Q: The target is a Tim44 domain-containing protein from Paraburkholderia.

Target sequence: APSQPLGLDQAELVTSAKTMFMRLQRAWDANEQGDLFELTTPEMFAQLKRDLEGRGSQPSRTEVPQLDAEVLGVESTADETFVSVRFYGQMREDDAPTAQPFQEVWNIVRSAHTGDTWRLAGIQQLDR

Starting nanobody: DVQLVESGGGLVQPGGSLRLSCAASGDTSRILIMGWYRQAPGKQRELVATITNGGSTDYADSVKGRFTISRDNAKNTVYLQMNSLRPEDTAVYYCNALKLERYHYGEDYWGQGTLVTVSS

Structure prediction before any mutation:
């Protein structure tokens, strides 16, 4: 999008977002709370912990044979940059015999004061 | 706040066509995705089609090749062209908009629905 005059490369954003998606998915599946904490805002981390507690005792397994991303918008303040990313593709959970189409919108944020680390601030699933 | 008004529903014979419209008004800035959902009696609401602010589209498998979502940016209006309609397409069709809320989960807005009946 043309709202990126200061060197934020859309291709680099997409690549970083896809890497973050897969790392967060793996941390979620394995209940790796240190990684979840690093990848999320404090408010999002609290929500994920509640969701993990409600999931029960078994680790989950997620495979994502196709993952694409589309940047939907970028907004900046003096202290933070927010990016809305639509992830879509094919996902197979647990023992499902085939992958299913999915799409989600993630809101990710980067603070000017914490360097280049992106964190998940919000998520909305569209295919449920 | 965003208001969504659907129109274009009605009674149609199998094989026929209808075009649904969803006009968005109010604070339409930061709308990221608009879409159509449907709910048949006794069933859960299901996603039919979405279109992003960048124009990317996605469809449920059950409607691919028959339905087309499109939008008119100047009018803040999204359309669903429904061709080759079947009795199983009978449902109330709802327009949905997902708006960006930077500090919370995204906020959904829904229309009141428009009834589509496909009967032989």

A: All structures and binding effects discussed here are computed predictions, not measurements.

Q: The first step makes E101K and G106T in the binder's CDR3, numbering each chain sequentially. Glu101 only grazes target Asn107, as Gly106 does target Gln124. What happens?

A: Predicted affinity is essentially unchanged, so the starting design remains the parent sequence, on which the next step builds. Lys101 finds no lasting partner, while Thr106 hydrogen-bonds to target Gln124. Binder His104 gains contacts with target Phe82 and Asn107, but binder Arg102 and Tyr103 leave Phe82, and Arg102 loses its salt bridge to target Glu75. Gains and losses may cancel.

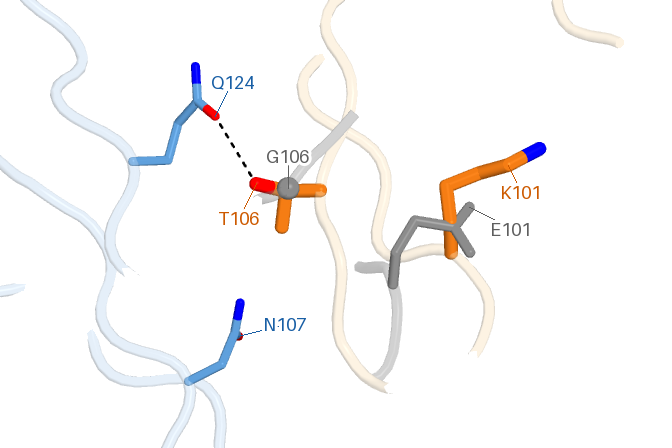
G106T and E101K near target Asn107 and Gln124, with old side chains gray, new ones orange and target residues blue. These views use one predicted model apiece and draw its polar contacts as dashes; a bond that most other predictions lack is treated as absent in the text.

Q: In CDR1, Arg30 forms a salt bridge with target Glu75 and Ile33 rests against target Leu72. What do R30T and I33L do?

A: Predicted affinity falls sharply, and no reliable pose emerges. Threonine cannot supply the salt bridge, and leucine branches differently from isoleucine, so either replacement could be responsible.

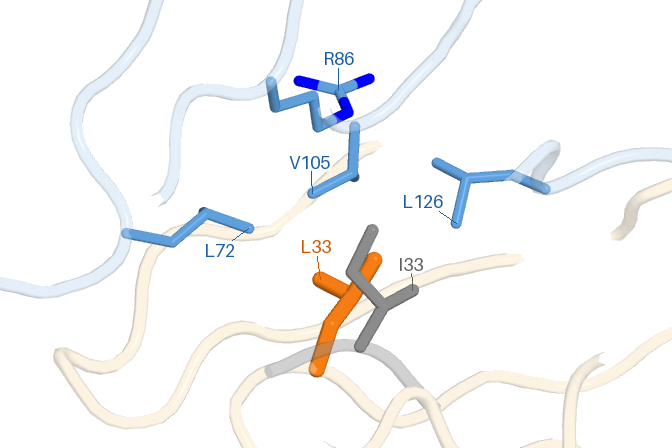
I33L beside target Leu72, Arg86, Val105 and Leu126.

Q: What about G54D and D58N in CDR2? Gly54 skims target Glu70, while Asp58 pairs with target Arg86 and lies near the like charge of target Asp127.

A: The pair ranks far worse and cannot be placed with confidence. Asparagine gives up the charge pairing, and the new Asp54 may repel target Glu70, but their effects cannot be separated.

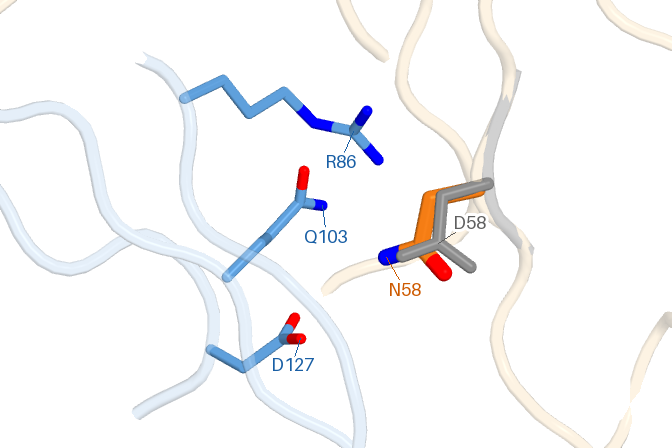
D58N laid onto the earlier design's pose, with target Arg86, Gln103 and Asp127.

Q: Also in CDR2, Thr50 hydrogen-bonds to target Gln103, and Asn53 to the backbone of target Leu72. How do T50F and N53G fare?

A: Predicted binding is much weaker, with no dependable pose. Neither phenylalanine nor glycine has a side chain that can make those hydrogen bonds, a plausible cost at both positions.

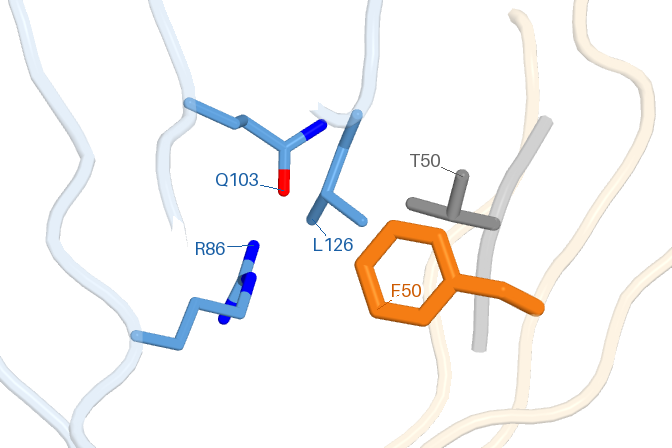
T50F with target Arg86, Gln103 and Leu126.

Q: And N53S alone, replacing the amide that reaches target Leu72's backbone?

A: It is predicted to weaken binding greatly. The new contacts are uncertain, but serine, although polar, may be too short to bond where asparagine does.

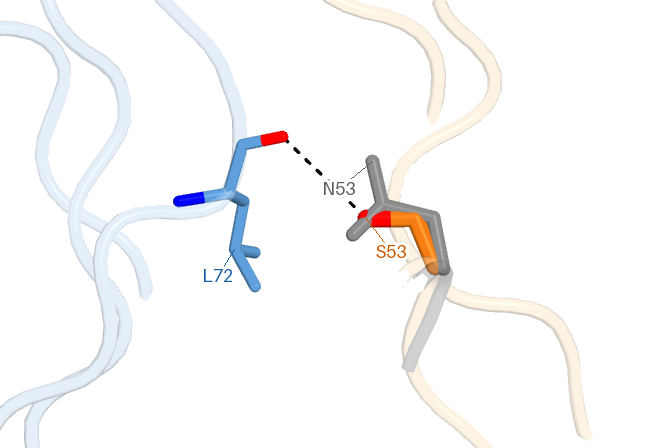
N53S next to target Leu72.

Q: Leu98 in CDR3 lies against target Val105 and Gln124. What follows from L98E?

A: Predicted affinity falls steeply, and the binder has no trustworthy placement. A carboxylate is costly to remove from water and probably suits target Val105 poorly.

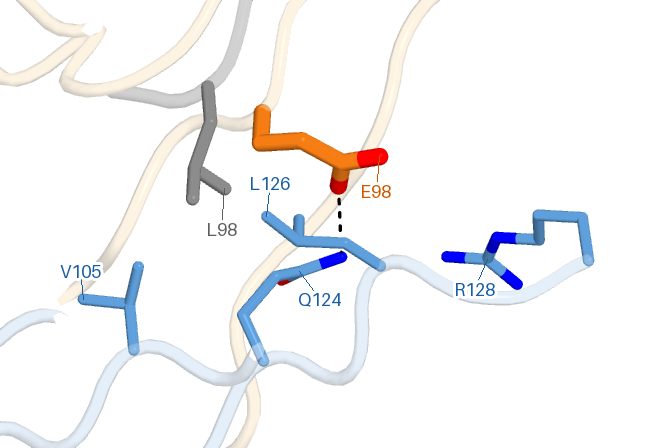
L98E among target Val105, Gln124, Leu126 and Arg128.

Q: The next step combines G54E and Y103V. Gly54 in CDR2 hardly meets target Glu70, and Tyr103 in CDR3 leans on target Phe82. How does it rank?

A: It ranks worse, so the parent sequence is still the starting one. The pose is unresolved, though repulsion from target Glu70 or the loss of aromatic packing could contribute.

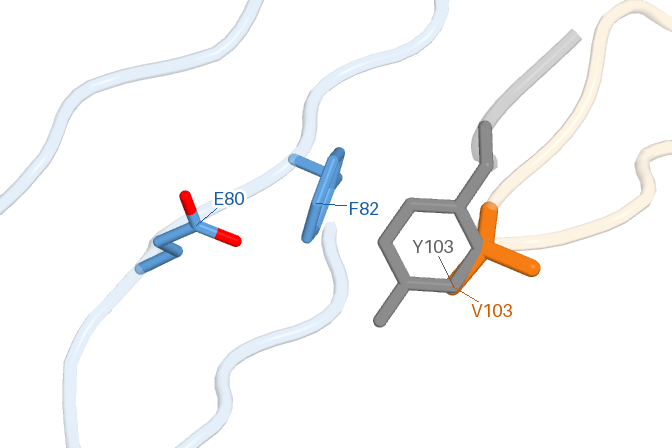
Y103V near target Glu80 and Phe82.

Q: What about R102N and D108N in CDR3? Arg102 forms a salt bridge with target Glu75 and touches target Phe82, while Asp108 just brushes target Gln124.

A: Predicted affinity rises, and this becomes the parent sequence. Asn102 has no stable contact, and Asn108 only skirts target Gln125 and Asp127. Binder Tyr103 now packs against and hydrogen-bonds to target Glu75, binder His104 meets target Ala121, and binder Tyr105 leaves target Met44 and Gln47. The new side chains' own contacts do not explain the gain, which may come from the loop rearranging.

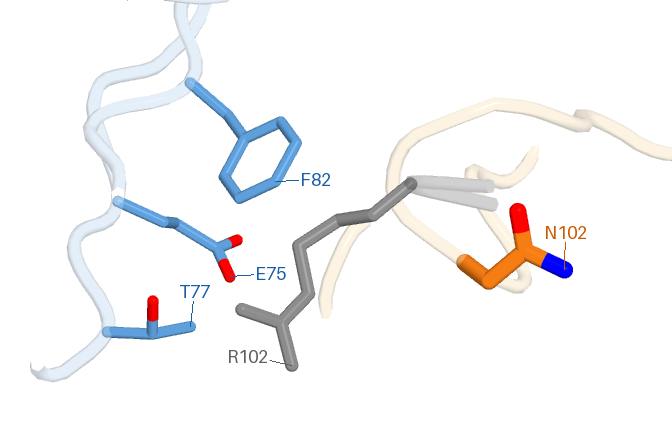
R102N with target Glu75, Thr77 and Phe82.

Q: In CDR2, Thr52 and Ser56 both hydrogen-bond to target Glu70, and Thr52 also nestles against target Glu70, Leu72 and Arg86. What do T52F and S56E bring?

A: Together they are predicted to weaken binding. The pose moves, and Phe52 touches only target Arg86. Glu56 pairs with that arginine and hydrogen-bonds to target Tyr88. It also keeps a backbone hydrogen bond with target Glu70, but brings a like charge close to it. Despite some new contacts elsewhere, binder Ile33 leaves target Leu72, and binder Thr50 and Asp58 lose hydrogen bonds to target Gln103. Small hydroxyl groups seem to suit this acidic spot better.

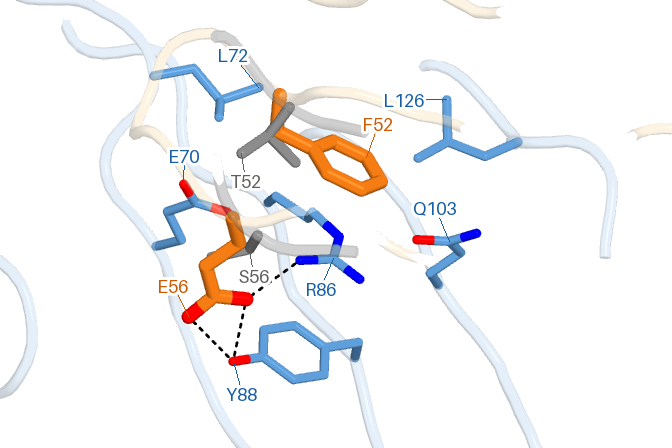
T52F and S56E with target Glu70, Leu72, Arg86 and Tyr88.

Q: What does G106T do by itself, where CDR3's glycine makes only glancing contact with target Gln124?

A: Predicted binding is stronger, and the replacement joins the parent sequence. Thr106 hydrogen-bonds to target Gln124, which may explain the gain. Binder Leu32, Tyr37 and Asn53 add contacts with target Ser84, Asp127 and Leu72 respectively, while binder Thr50 and Asp58 lose their bonds to target Gln103. The same replacement brought no net gain in the first step, so its value apparently depends on the surrounding loop.

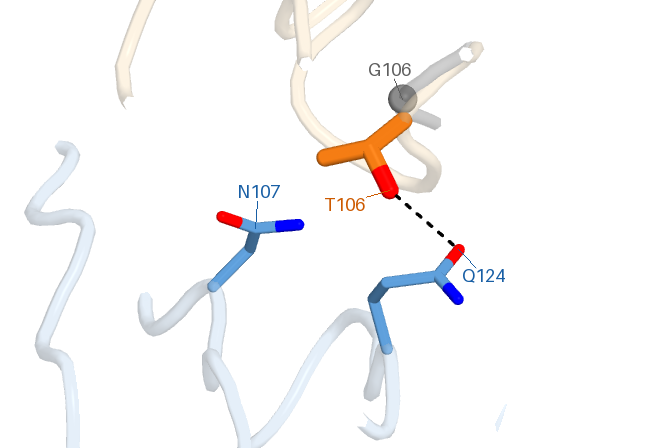
G106T beside target Asn107 and Gln124.

Q: Ile33 in CDR1 now touches target Leu72 and Leu126, and His104 in CDR3 touches target Ala121. How do I33G and H104Y compare?

A: They rank far worse, without a credible pose. Glycine removes a side chain spanning two target leucines, a likely cost, although the larger tyrosine may also interfere.

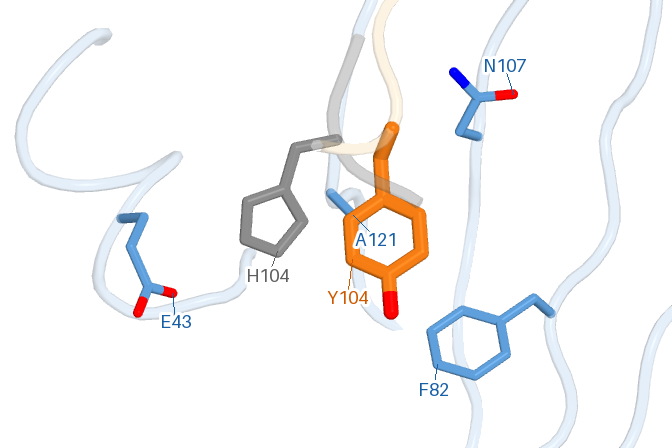
H104Y near target Glu43, Phe82, Asn107 and Ala121.

Q: Next are Y103G and T106D in CDR3. Tyr103 hydrogen-bonds to target Glu75 and lies against it and target Phe82, while Thr106 bonds to target Gln124. What is the result?

A: The pair is predicted to strengthen binding, and both enter the parent sequence. Gly103 has no persistent contact, while Asp106 hydrogen-bonds to target Asn107 and rests on target Gln124. Binder Thr50 regains its bond to target Gln103, and binder Asp58 its salt bridge to target Arg86. Framework Tyr37 switches from target Asp127 to the backbone of target Leu126, and binder Asn53 loses its packing against target Leu72. A more flexible loop may let the interface settle, but neither replacement can be credited alone.

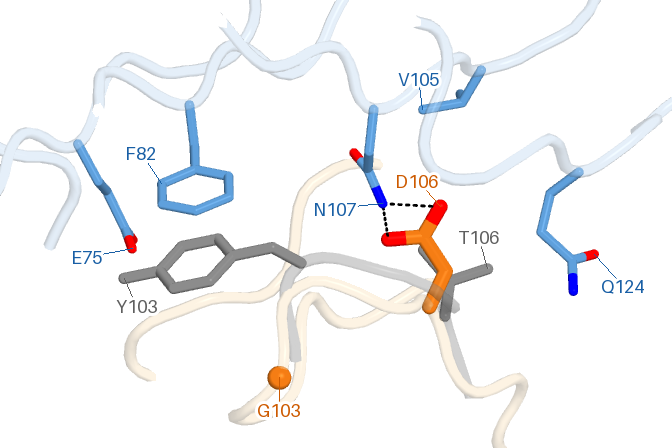
T106D and Y103G with target Glu75, Phe82, Asn107 and Gln124.

Q: What of S29T with L98K? Ser29 in CDR1 has no regular partner, and Leu98 in CDR3 still covers target Val105 and Gln124.

A: There is a large fall in predicted affinity, and the pose is uncertain. S29T cannot be excluded, but alongside L98E this suggests that binder position 98 tolerates neither charge.

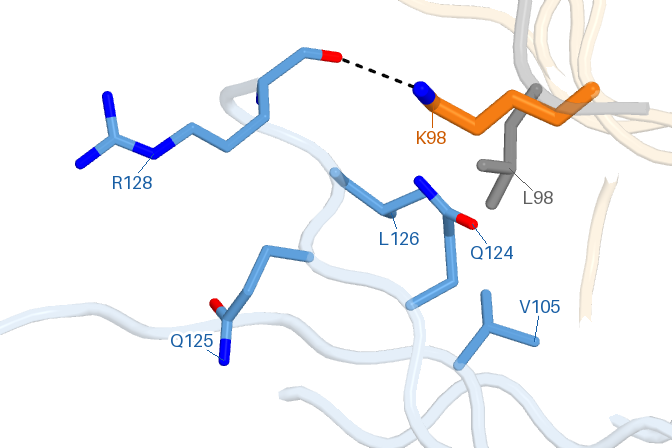
L98K among target Val105, Gln124, Leu126 and Arg128.

Q: Leu32 in CDR1 contacts target Leu72 and Ser84, while Asp58 in CDR2 pairs with target Arg86 and touches target Gln103. What happens with L32Y and D58T?

A: Predicted binding is far weaker. In a shifted pose, Tyr32 keeps leucine's partners and adds target Gly73, while Thr58 hydrogen-bonds to target Gln103 but has no salt bridge. The missing charge, the bulkier ring or both may be the cause.

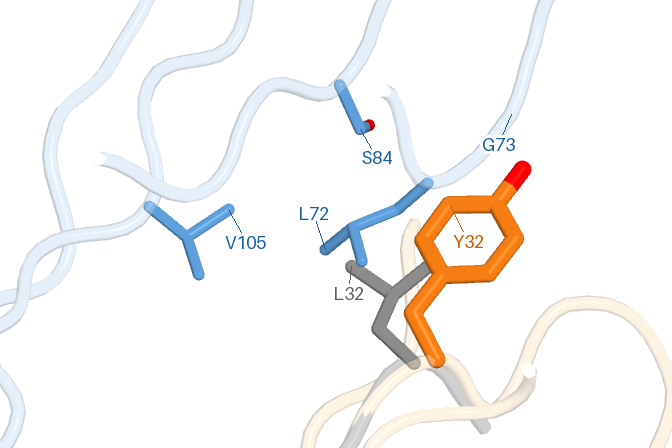
L32Y with target Leu72, Gly73, Ser84 and Val105.

Q: And N53S with L98I, changing CDR2's bond to the target Leu72 backbone and CDR3's contact with target Val105 and Gln124?

A: This step ranks much worse and yields no convincing pose. N53S was already very costly alone, so the result says little about isoleucine at binder position 98.

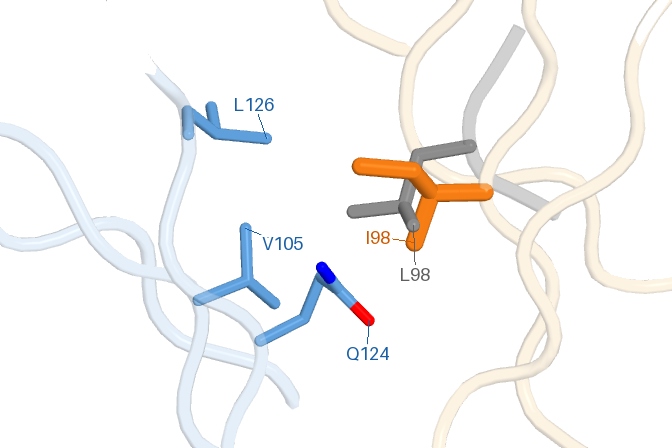
L98I beside target Val105, Gln124 and Leu126.

Q: In CDR1, Arg30 pairs with target Glu75, and Ile33 spans target Leu72 and Leu126. How do R30K and I33L do?

A: Predicted affinity falls. Lys30 keeps the salt bridge and packs against target Glu75, whereas Leu33 retains only target Leu126. Losing the Leu72 contact is a plausible cause, but I33L never appears without a replacement at binder position 30.

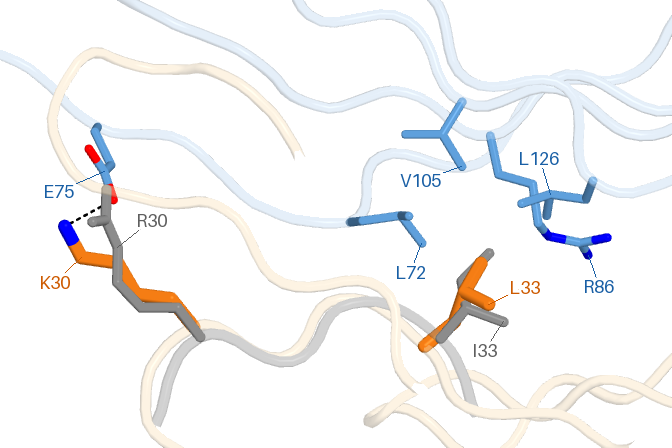
I33L and R30K with target Leu72, Glu75 and Leu126.

Q: What does L32V do, where CDR1's leucine meets target Leu72 and Ser84?

A: It is predicted to weaken binding markedly. Val32 still touches target Leu72 but not Ser84, which binder Leu100 now contacts. Valine probably lacks the reach to fill this space.

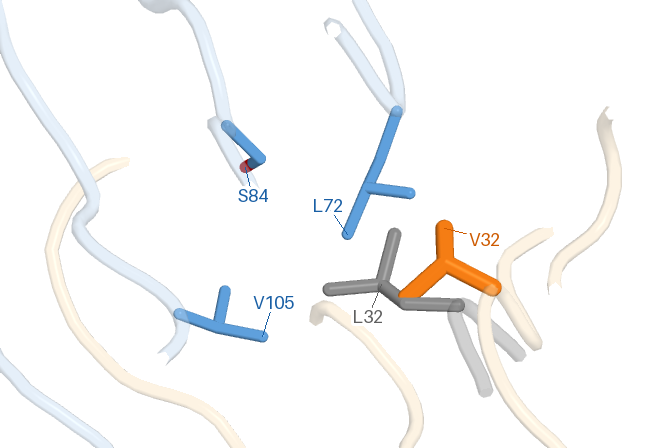
L32V near target Leu72, Ser84 and Val105.

Q: Which design ranks best overall?

A: The one carrying R102N, Y103G, G106D and D108N, all in CDR3. It ranks far better than the start, and its interface is predicted with confidence.

Final sequence: DVQLVESGGGLVQPGGSLRLSCAASGDTSRILIMGWYRQAPGKQRELVATITNGGSTDYADSVKGRFTISRDNAKNTVYLQMNSLRPEDTAVYYCNALKLENGHYDENYWGQGTLVTVSS

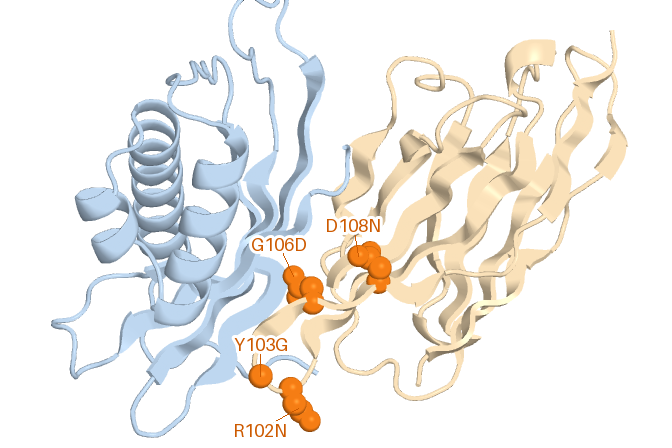
The whole final complex, with the target pale blue, the binder pale orange and side chains that differ from the start as orange spheres.

Q: What does this target want from a binder?

A: The predictions favor closely fitted aliphatic side chains over the target's strands and an adjoining loop: binder Leu32 on target Leu72 and Ser84, binder Ile33 on target Leu72 and Leu126, and binder Leu98 on target Val105 and Gln124.

Around these they favor complementary charges, with binder Arg30 facing target Glu75 and binder Asp58 facing target Arg86. Small polar CDR2 residues supply hydrogen bonds: Thr50 to target Gln103, Thr52 and Ser56 to target Glu70, and Asn53 to the target Leu72 backbone. Framework Tyr37 adds one to the target Leu126 backbone. CDR3 has more freedom, doing without large side chains at 102 and 103 while its His104, Asp106 and Asn108 engage target Phe82, Asn107 and Gln124.

The clearest things to avoid in the binder, each shown by a single replacement, are shortening Leu32, shortening Asn53 and putting an acid at 98. Paired replacements argue less directly against lysine at 98, acids at 54 or 56, aromatic rings at 32, 50 or 52, altering Ile33, and removing the charge at 30 or 58.